User: What is the target?

Reply: It is a bacterial lipoyl-binding domain-containing protein, possibly just one domain of it. The site centres on a methionine-lysine-methionine stretch where a loop runs into a strand.

User: Here is the target: MSTSDLLSEMPGSVVSIEKTVGDSVEADETILVIEAMKMEIPVAAPRAGKISTILVGPGDQISEGQKLAVIEF
And the starting antibody Fv: VH: EVQLVQSGAEVKKPGESLKISCKGSGYSSTIYPSGWVRQMPGKGLEWMGYILPVVSYTRYSEKFKVQVTISADKSISTAYLQWSSLKASDTAMYYCARGDEIDGVIILGAVWGQGTLVTVSS VL: DIVMTQTPLSLSVTPGQPASISCRSSQSLVDSNGNNDLHWYLQKPGQSPQLLIYEGSNRFSGVPDRFSGSGSGTDFTLKISRVEAEDVGVYYCMQDGPALITFGQGTKVEIK

Modelled complex:
């Protein structure tokens, strides 16, 4: 079973988590929303898979390159 | 020092395409949004939309959503505003504006370009 | 969209006299960090807009201290304690907090 890490591309804070561990997702499906630079930016699955772990919650501060979730495929 | 330099004035006919540019200098600008503002002759300022190049996120004002395309080339710190088919009503001054951090806070209209006058007439 | 309403739309001021411009938003401009996402700009004749006041009350670098901003939430005021010839132009309030950026209509300030 292969995994892929969902990483943040920039610093910010988590606004909402749109999925739950165990959910199936398609490519480009929103997993969570972050706030950066006064914008709410959807963070989408890079490919179809199943969410195995969510590592952050609403209100968490995040750094560039921080792991947000793990996707199995 | 951050500076925004816009492409030169344009005189076009209705139906022609146009792409104008806004180049930033002075620091890495890929993490700050770049936006476009229209000012019709004798009128106020209208925010058209912005792009955050680092994640290729674009947000448009509903008024402009289908009329223009906003894009960026982060490798050269340049944002673009593009029309596929100009109308006479597109005659206006177009400013680019970029976000910056001032005293620890983000201001989305912190730095402004000199403006690009676009004239569309037959 | 958040509507930004400026009053008055035009001012004619005797040199050396004060001027006051109101900006009212259709909803609160206080962001999640407690900051007022309201800024004031001056567009002098033939020039690009320039930042004067950010976050309701902070003067931007190089802005004379005769300019001051006040207010919070939905009601904001820009004051010029003594208007000078170089202050002529159109003043705009702008919000950059909620989903879309919007400007007020502008207030033209002239010397009479």
């Amino acid at each position: 079973m292969s995994t892929s890490d969902l990483l943040s591309e920039m610093p910010g804070s988590v606004v909402s988590i749109e999925k739950t561990v165990g959910d199936s997702v398609e490519a480009d499906e929103t997993i969570l929303v972050i706030e950066a630079m006064k914008m709410e930016i959807p963070v989408a699955a890079p490919r179809a898979g199943k969410i195995s772990t969510i590592l952050v919650g609403p209100g968490d501060q995040i750094s560039e390159g921080q792991k947000l979730a793990v996707i199995e495929f | 020092e951050v500076q925004l330099v816009q492409s030169g004035a344009e005189v076009k006919k209705p139906g022609e395409s146009l792409k104008i540019s806004c180049k930033g200098s002075g620091y890495s600008s890929t993490i700050y949004p770049s936006g476009w503002v229209r000012q019709m002759p004798g009128k106020g300022l209208e925010w058209m939309g912005y792009i955050l190049p680092v994640v290729s996120y674009t947000r448009y004002s509903e008024k402009f959503k289908v009329q223009v395309t906003i894009s960026a080339d982060k490798s050269i710190s340049t944002a673009y505003l593009q029309w596929s088919s100009l109308k006479a009503s597109d005659t206006a001054m177009y400013y680019c504006a970029r976000g910056d951090e001032i005293d620890g806070v983000i201001i989305l209209g912190a730095v402004w370009g000199q403006g690009t006058l676009v004239t569309v007439s037959s | 969209d958040i509507v930004m309403t400026q009053t008055p739309l035009s001012l004619s001021v005797t040199p050396g006299q004060p001027a006051s411009i109101s900006c009212r938003s259709s909803q609160s401009l206080v962001d999640s960090n407690g900051n007022n996402d309201l800024h004031w700009y001056l567009q002098k004749p033939g020039q690009s807009p320039q930042l004067l006041i950010y976050e309701g009350s902070n003067r931007f670098s190089g802005v004379p201290d005769r300019f001051s901003g006040s207010g919070s939430g939905t009601d904001f005021t820009l004051k010029i304690s003594r208007v000078e010839a170089e202050d002529v132009g159109v003043y705009y309030c702008m919000q950059d907090g909620p989903a879309l950026i919007t400007f007020g209509q502008g207030t033209k300030v002239e010397i009479k």

Reply: HC and LC mark its heavy and light chains, each numbered sequentially. All structures and binding outcomes here are computed predictions, not measurements.

User: The first candidate changes HC isoleucine 31 to methionine, HC isoleucine 106 to valine and LC serine 32 to lysine. Both isoleucines touch target Met37, HC Ile106 also holds target Lys38, and the serine grazes target Glu35. Would the complex be more or less stable?

Reply: More stable, as modelled, so this becomes the current lead. HC Met31 shifts to target Met10 and Pro11, while HC Val106 keeps the old contacts. LC Lys32 gains a hydrogen bond to target Ser13 and a salt bridge to Glu35. That charge pairing plausibly helps, though no edit is isolated.

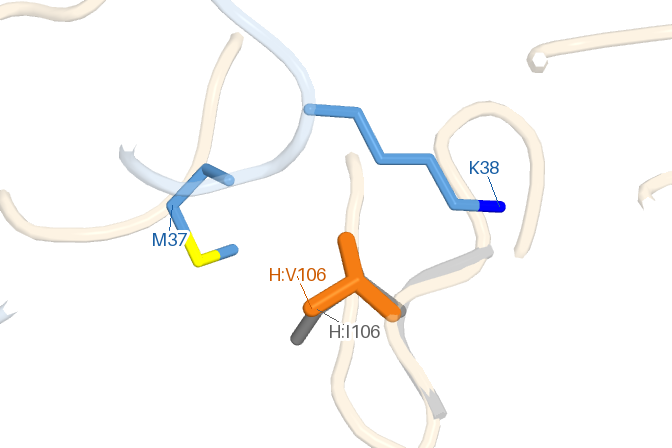
HC isoleucine 106 to valine beside target Met37 and Lys38, with the old side chain gray, the new orange and the target blue. Each close-up shows one of several predicted models, with close polar atoms joined by dashes; only those that persist from model to model count as bonds in the text.

User: Next come HC proline 33 to aspartate, LC aspartate 37 to tyrosine and LC histidine 39 to tyrosine. The proline rests against target Met37 and Met39, while LC Asp37 pairs with target Lys38, which the histidine brushes. What is the net effect?

Reply: A large predicted loss. No reliable bound arrangement emerges, but putting charge beside methionines and removing a salt bridge could both hurt.

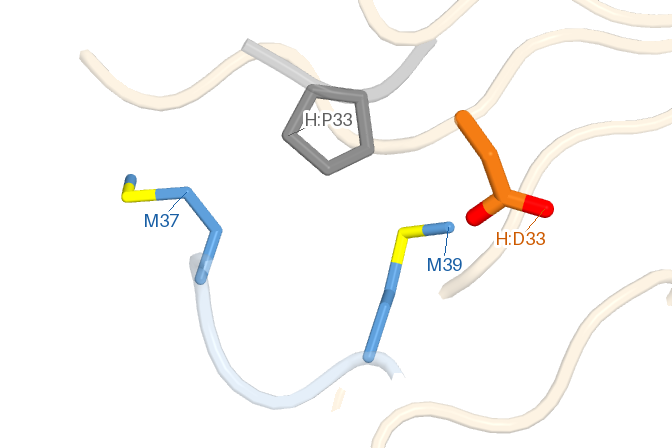
HC proline 33 to aspartate, with target Met37 and Met39.

User: HC Tyr50, in CDR-H2, lies against target Met39. Is tyrosine 50 to asparagine expected to increase affinity?

Reply: Yes, an increase is expected, and the edit is kept. Asparagine only skims target Met39, but HC Arg59 now settles against that methionine, perhaps using room the ring vacates.

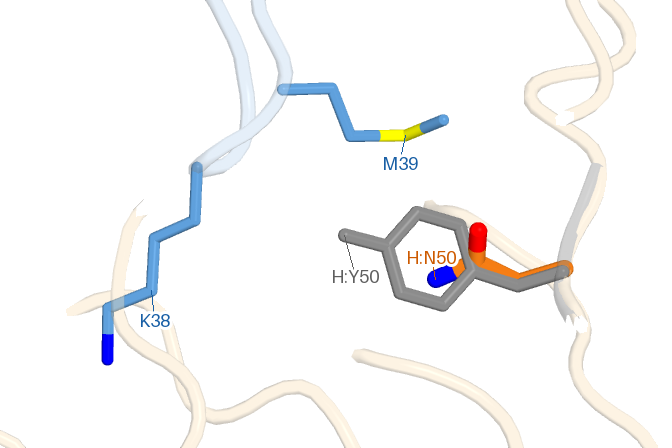
HC tyrosine 50 to asparagine, with target Lys38 and Met39.

User: What happens with HC valine 54 to histidine and HC tyrosine 57 to methionine? The valine touches target Met10; the tyrosine covers target Met39, Ile41 and Pro42 and hydrogen-bonds to the Glu40 backbone.

Reply: Predicted binding deteriorates sharply. HC His54 adds hydrogen bonds to target Glu64 and the Glu9 backbone, but HC Met57 loses target Ile41 and Glu40. The looser grip on that strand may outweigh the additions.

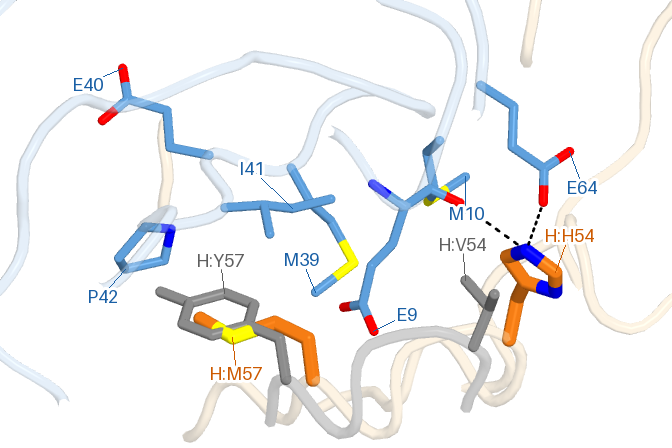
HC tyrosine 57 to methionine and valine 54 to histidine, with target Glu9, Met10, Met39 through Pro42, and Glu64.

User: HC Val55 touches target Glu9 and Ile41, and LC Asp96 pairs with target Lys38. Are valine 55 to glycine and aspartate 96 to serine likely to strengthen binding?

Reply: No, they are predicted to weaken it greatly. The binder's placement is too uncertain to read contacts, though losing both a nonpolar side chain and a charge partner is a plausible cause.

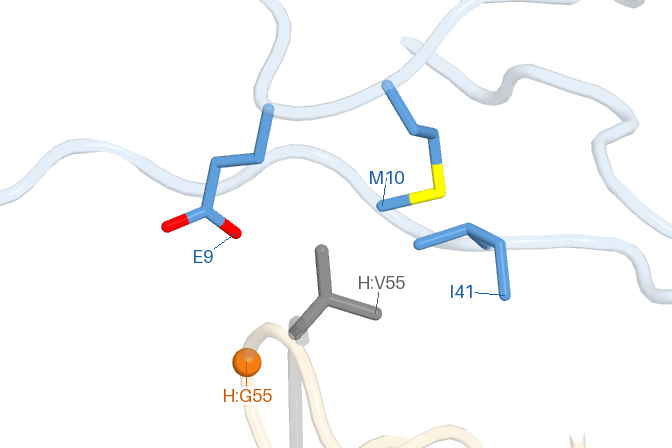
HC valine 55 to glycine, with target Glu9, Met10 and Ile41.

User: Consider HC asparagine 50 to tyrosine, HC glycine 99 to proline and LC phenylalanine 60 to alanine. Only the asparagine reaches the target, lightly, at Met39. Is the complex more or less stable?

Reply: Much less stable, by prediction. HC Tyr50 regains target Met39 while HC Tyr57 and Arg59 lose it, and LC Glu55 loses its salt bridge to target Lys38. The ring may crowd its neighbours, and proline may distort CDR-H3.

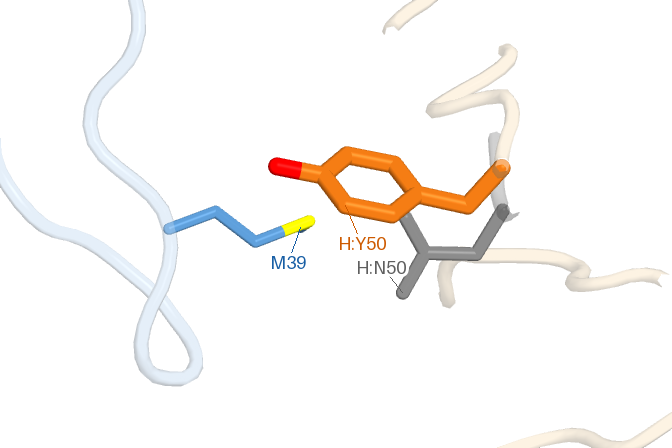
HC asparagine 50 to tyrosine, with target Met39.

User: What is the net effect of HC leucine 108 to phenylalanine with LC lysine 32 to serine? The leucine leans on target Lys38; the lysine engages target Ser13 and Glu35.

Reply: A net loss in computed binding. The phenylalanine makes no lasting contact, and serine merely grazes target Glu35. Target Lys38 also loses HC Val106 packing and its LC Glu55 pairing, so two broken salt bridges may contribute.

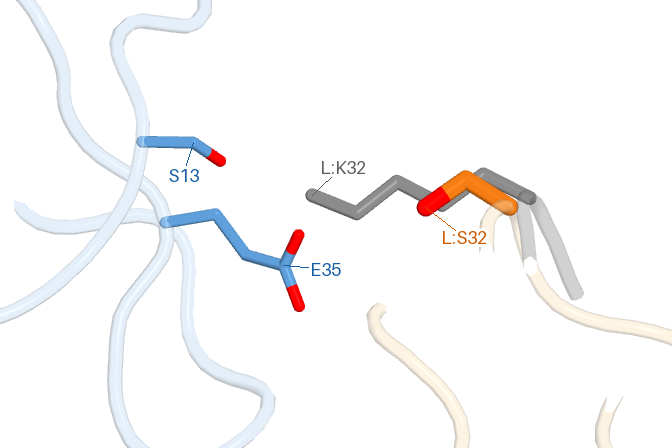
LC lysine 32 to serine, with target Ser13 and Glu35.

User: Should HC valine 54 to tyrosine, HC leucine 108 to tryptophan and LC aspartate 37 to glutamine increase affinity? The valine touches target Met10, the others target Lys38.

Reply: No; a large decrease is expected. HC Tyr54 adds a hydrogen bond to target Glu64, but tryptophan finds no steady contact and neutral glutamine cannot keep the salt bridge. Some packing on target Met37 and Ile41 also goes. Poorer enclosure of target Lys38 is a likely factor.

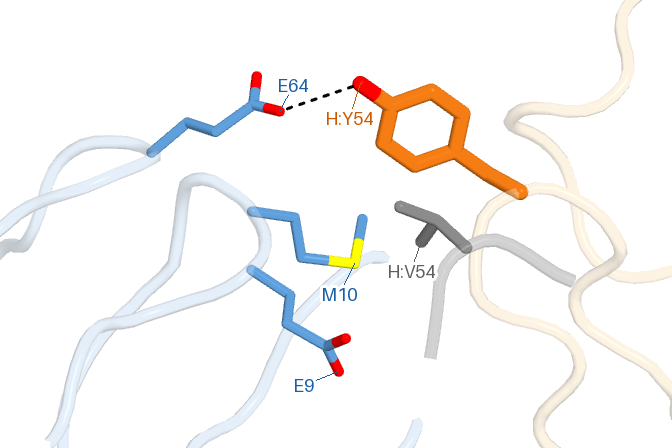
HC valine 54 to tyrosine, with target Glu9, Met10 and Glu64.

User: What happens with HC serine 29 to phenylalanine and HC glycine 99 to alanine? Neither old residue consistently contacts the target.

Reply: Modelled binding improves, making this the current lead. HC Phe29 stays off the interface, HC Ala99 brushes target Met37, and HC Arg59 gains a hydrogen bond to the target Lys38 backbone. The benefit may come indirectly, through loop shape.

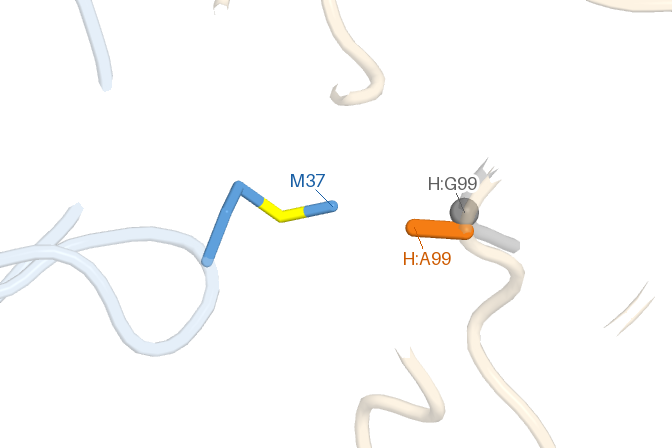
HC glycine 99 to alanine, with target Met37.

User: LC Leu100, in CDR-L3, has no lasting target contact. Is leucine 100 to proline likely to strengthen binding?

Reply: No, it is predicted to be about neutral and is not kept. Proline also stays clear of the target, which may be why.

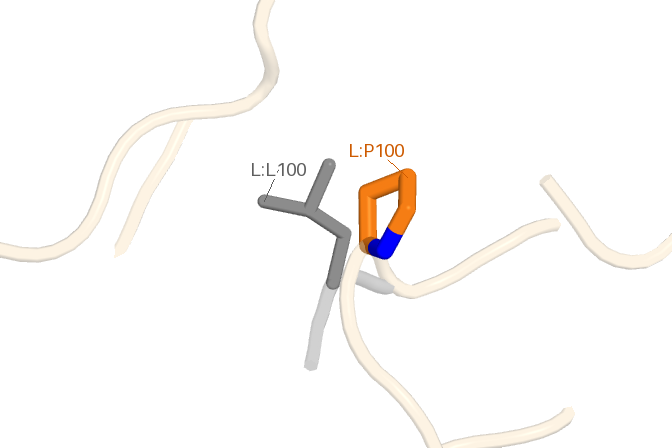
LC leucine 100 to proline, with no target residue close enough to draw.

User: Would HC leucine 108 to glutamine, replacing a contact with target Lys38, make the complex more or less stable?

Reply: About equally stable in the prediction, so leucine stays. Glutamine hydrogen-bonds to the target Met37 backbone, perhaps offsetting the lost packing.

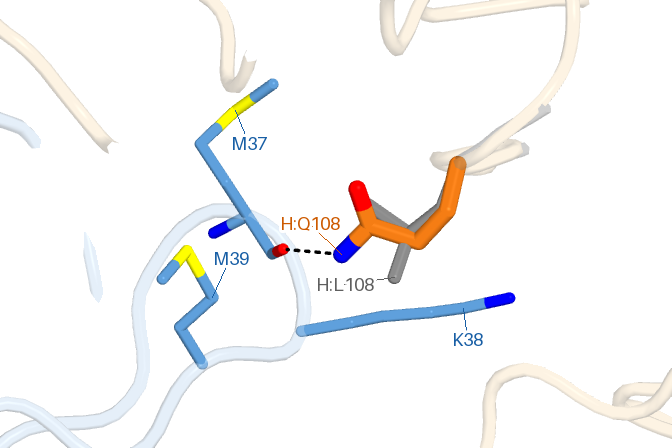
HC leucine 108 to glutamine, with target Met37, Lys38 and Met39.

User: What is the net effect of HC valine 105 to tyrosine and LC isoleucine 101 to tyrosine? Neither position steadily touches the target.

Reply: A predicted net loss. LC Tyr101 hydrogen-bonds to the backbone of target Lys38, but HC Leu108 loses that lysine, suggesting that added bulk disturbs the fit.

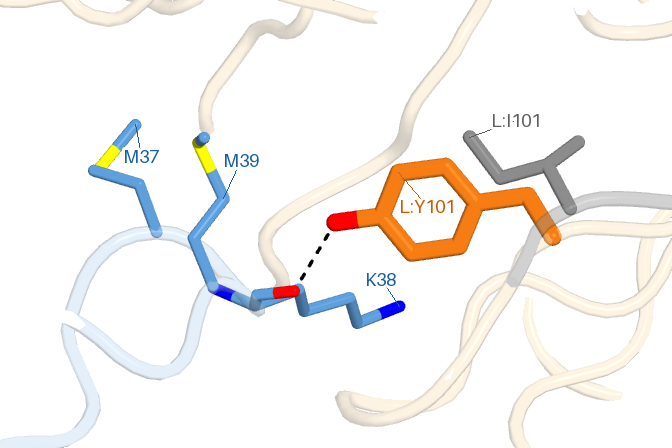
LC isoleucine 101 to tyrosine, with target Met37, Lys38 and Met39.

User: Is HC glycine 109 to leucine with LC leucine 100 to proline expected to raise affinity? Both old residues lack regular target contacts.

Reply: Yes, a rise is expected, and both join the current lead. Neither engages the target, and HC Val54 loses target Met10, so contacts do not explain the gain. Since the proline alone is about neutral, HC Leu109 probably matters, by itself or in combination.

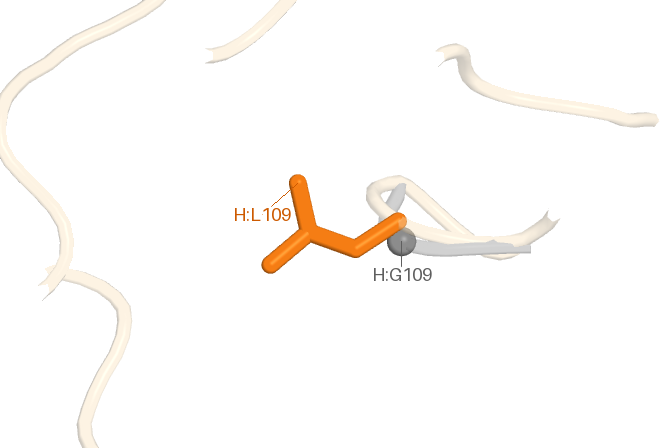
HC glycine 109 to leucine, with no target residue close enough to draw.

User: What happens with HC methionine 31 to valine and HC proline 33 to tryptophan? The methionine now only skims target Met10, Pro11, Met37 and Glu64; the proline sits against target Met37 and Met39.

Reply: Computed binding deteriorates greatly. Valine makes only light contact. Tryptophan covers target Met37, Met39 and Ile41 and hydrogen-bonds to the Ala36 and Met37 backbones. However, HC Leu52 and Tyr57 lose target Met39, and the bond to target Glu40 disappears. The large ring may displace better contacts than it makes.

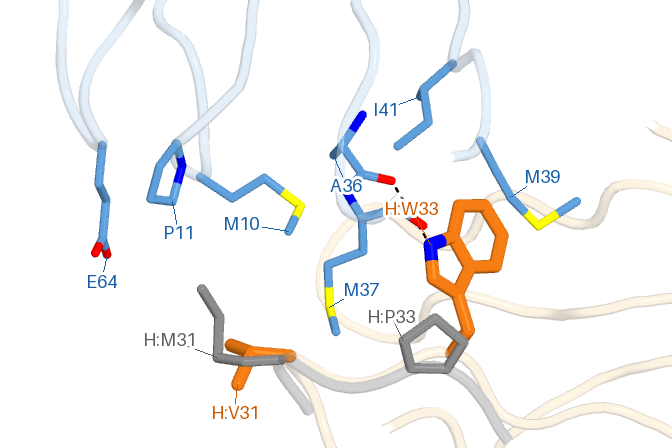
HC proline 33 to tryptophan and methionine 31 to valine, with target Met10, Ala36, Met37, Met39 and Ile41.

User: Are HC methionine 31 to tyrosine and HC tyrosine 32 to isoleucine likely to strengthen binding? The methionine has those same light contacts, and HC Tyr32 rests on target Met37.

Reply: No, the prediction is roughly neutral, and neither is kept. HC Tyr31 hydrogen-bonds to target Glu64 and HC Val54 regains target Met10, but HC Ile32 scarcely reaches target Met37. These changes may cancel.

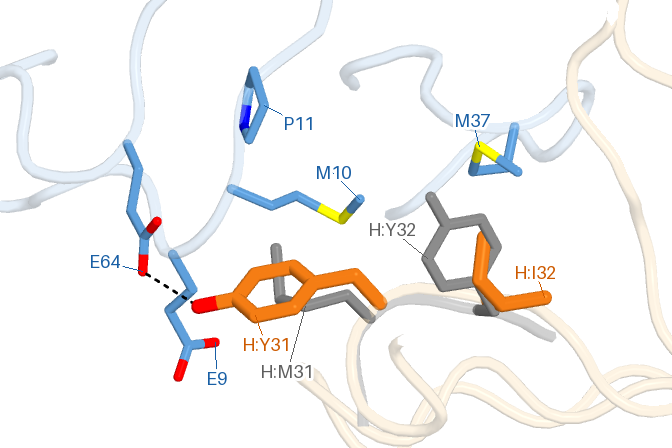
HC methionine 31 to tyrosine and tyrosine 32 to isoleucine, with target Met10, Met37 and Glu64.

User: Which design is best overall?

Reply: The current lead: VH: EVQLVQSGAEVKKPGESLKISCKGSGYSFTMYPSGWVRQMPGKGLEWMGNILPVVSYTRYSEKFKVQVTISADKSISTAYLQWSSLKASDTAMYYCARADEIDGVVILLAVWGQGTLVTVSS VL: DIVMTQTPLSLSVTPGQPASISCRSSQSLVDKNGNNDLHWYLQKPGQSPQLLIYEGSNRFSGVPDRFSGSGSGTDFTLKISRVEAEDVGVYYCMQDGPAPITFGQGTKVEIK

It carries HC Phe29, Met31, Asn50, Ala99, Val106 and Leu109, plus LC Lys32 and Pro100. Its predicted binding is far better than the starting design's, with a confidently modelled interface.

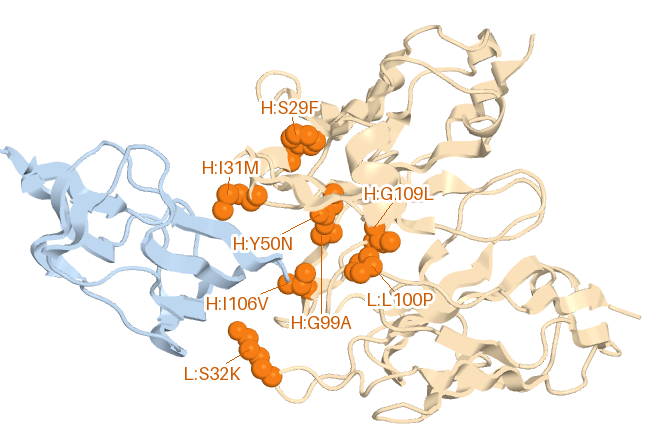
The final complex, with the target pale blue, the binder pale orange and changed side chains as orange spheres.

User: What does this target want from a binder?

Reply: The predictions favor surrounding target Lys38 with the acidic LC Asp37, Glu55 and Asp96, while HC Val106 and Leu108 flank it and HC Arg59 bonds to its backbone. Nearby, a positive LC Lys32 complements target Glu35.

Target Met37 and Met39 suit the largely nonpolar surface of HC Tyr32, Pro33 and Leu52, with asparagine preferred over tyrosine at HC 50. HC Val55 covers target Ile41, and the aromatic HC Tyr57 lies along that strand and hydrogen-bonds to it.

The predictions disfavor candidates that remove those acids or HC Tyr57, put charge or bulk at HC 33, or put aromatics at HC 108, where glutamine is tolerated. These warnings come from combined edits, so individual blame is uncertain. Extra hydrogen bonds repeatedly bring no predicted gain when established contacts are lost.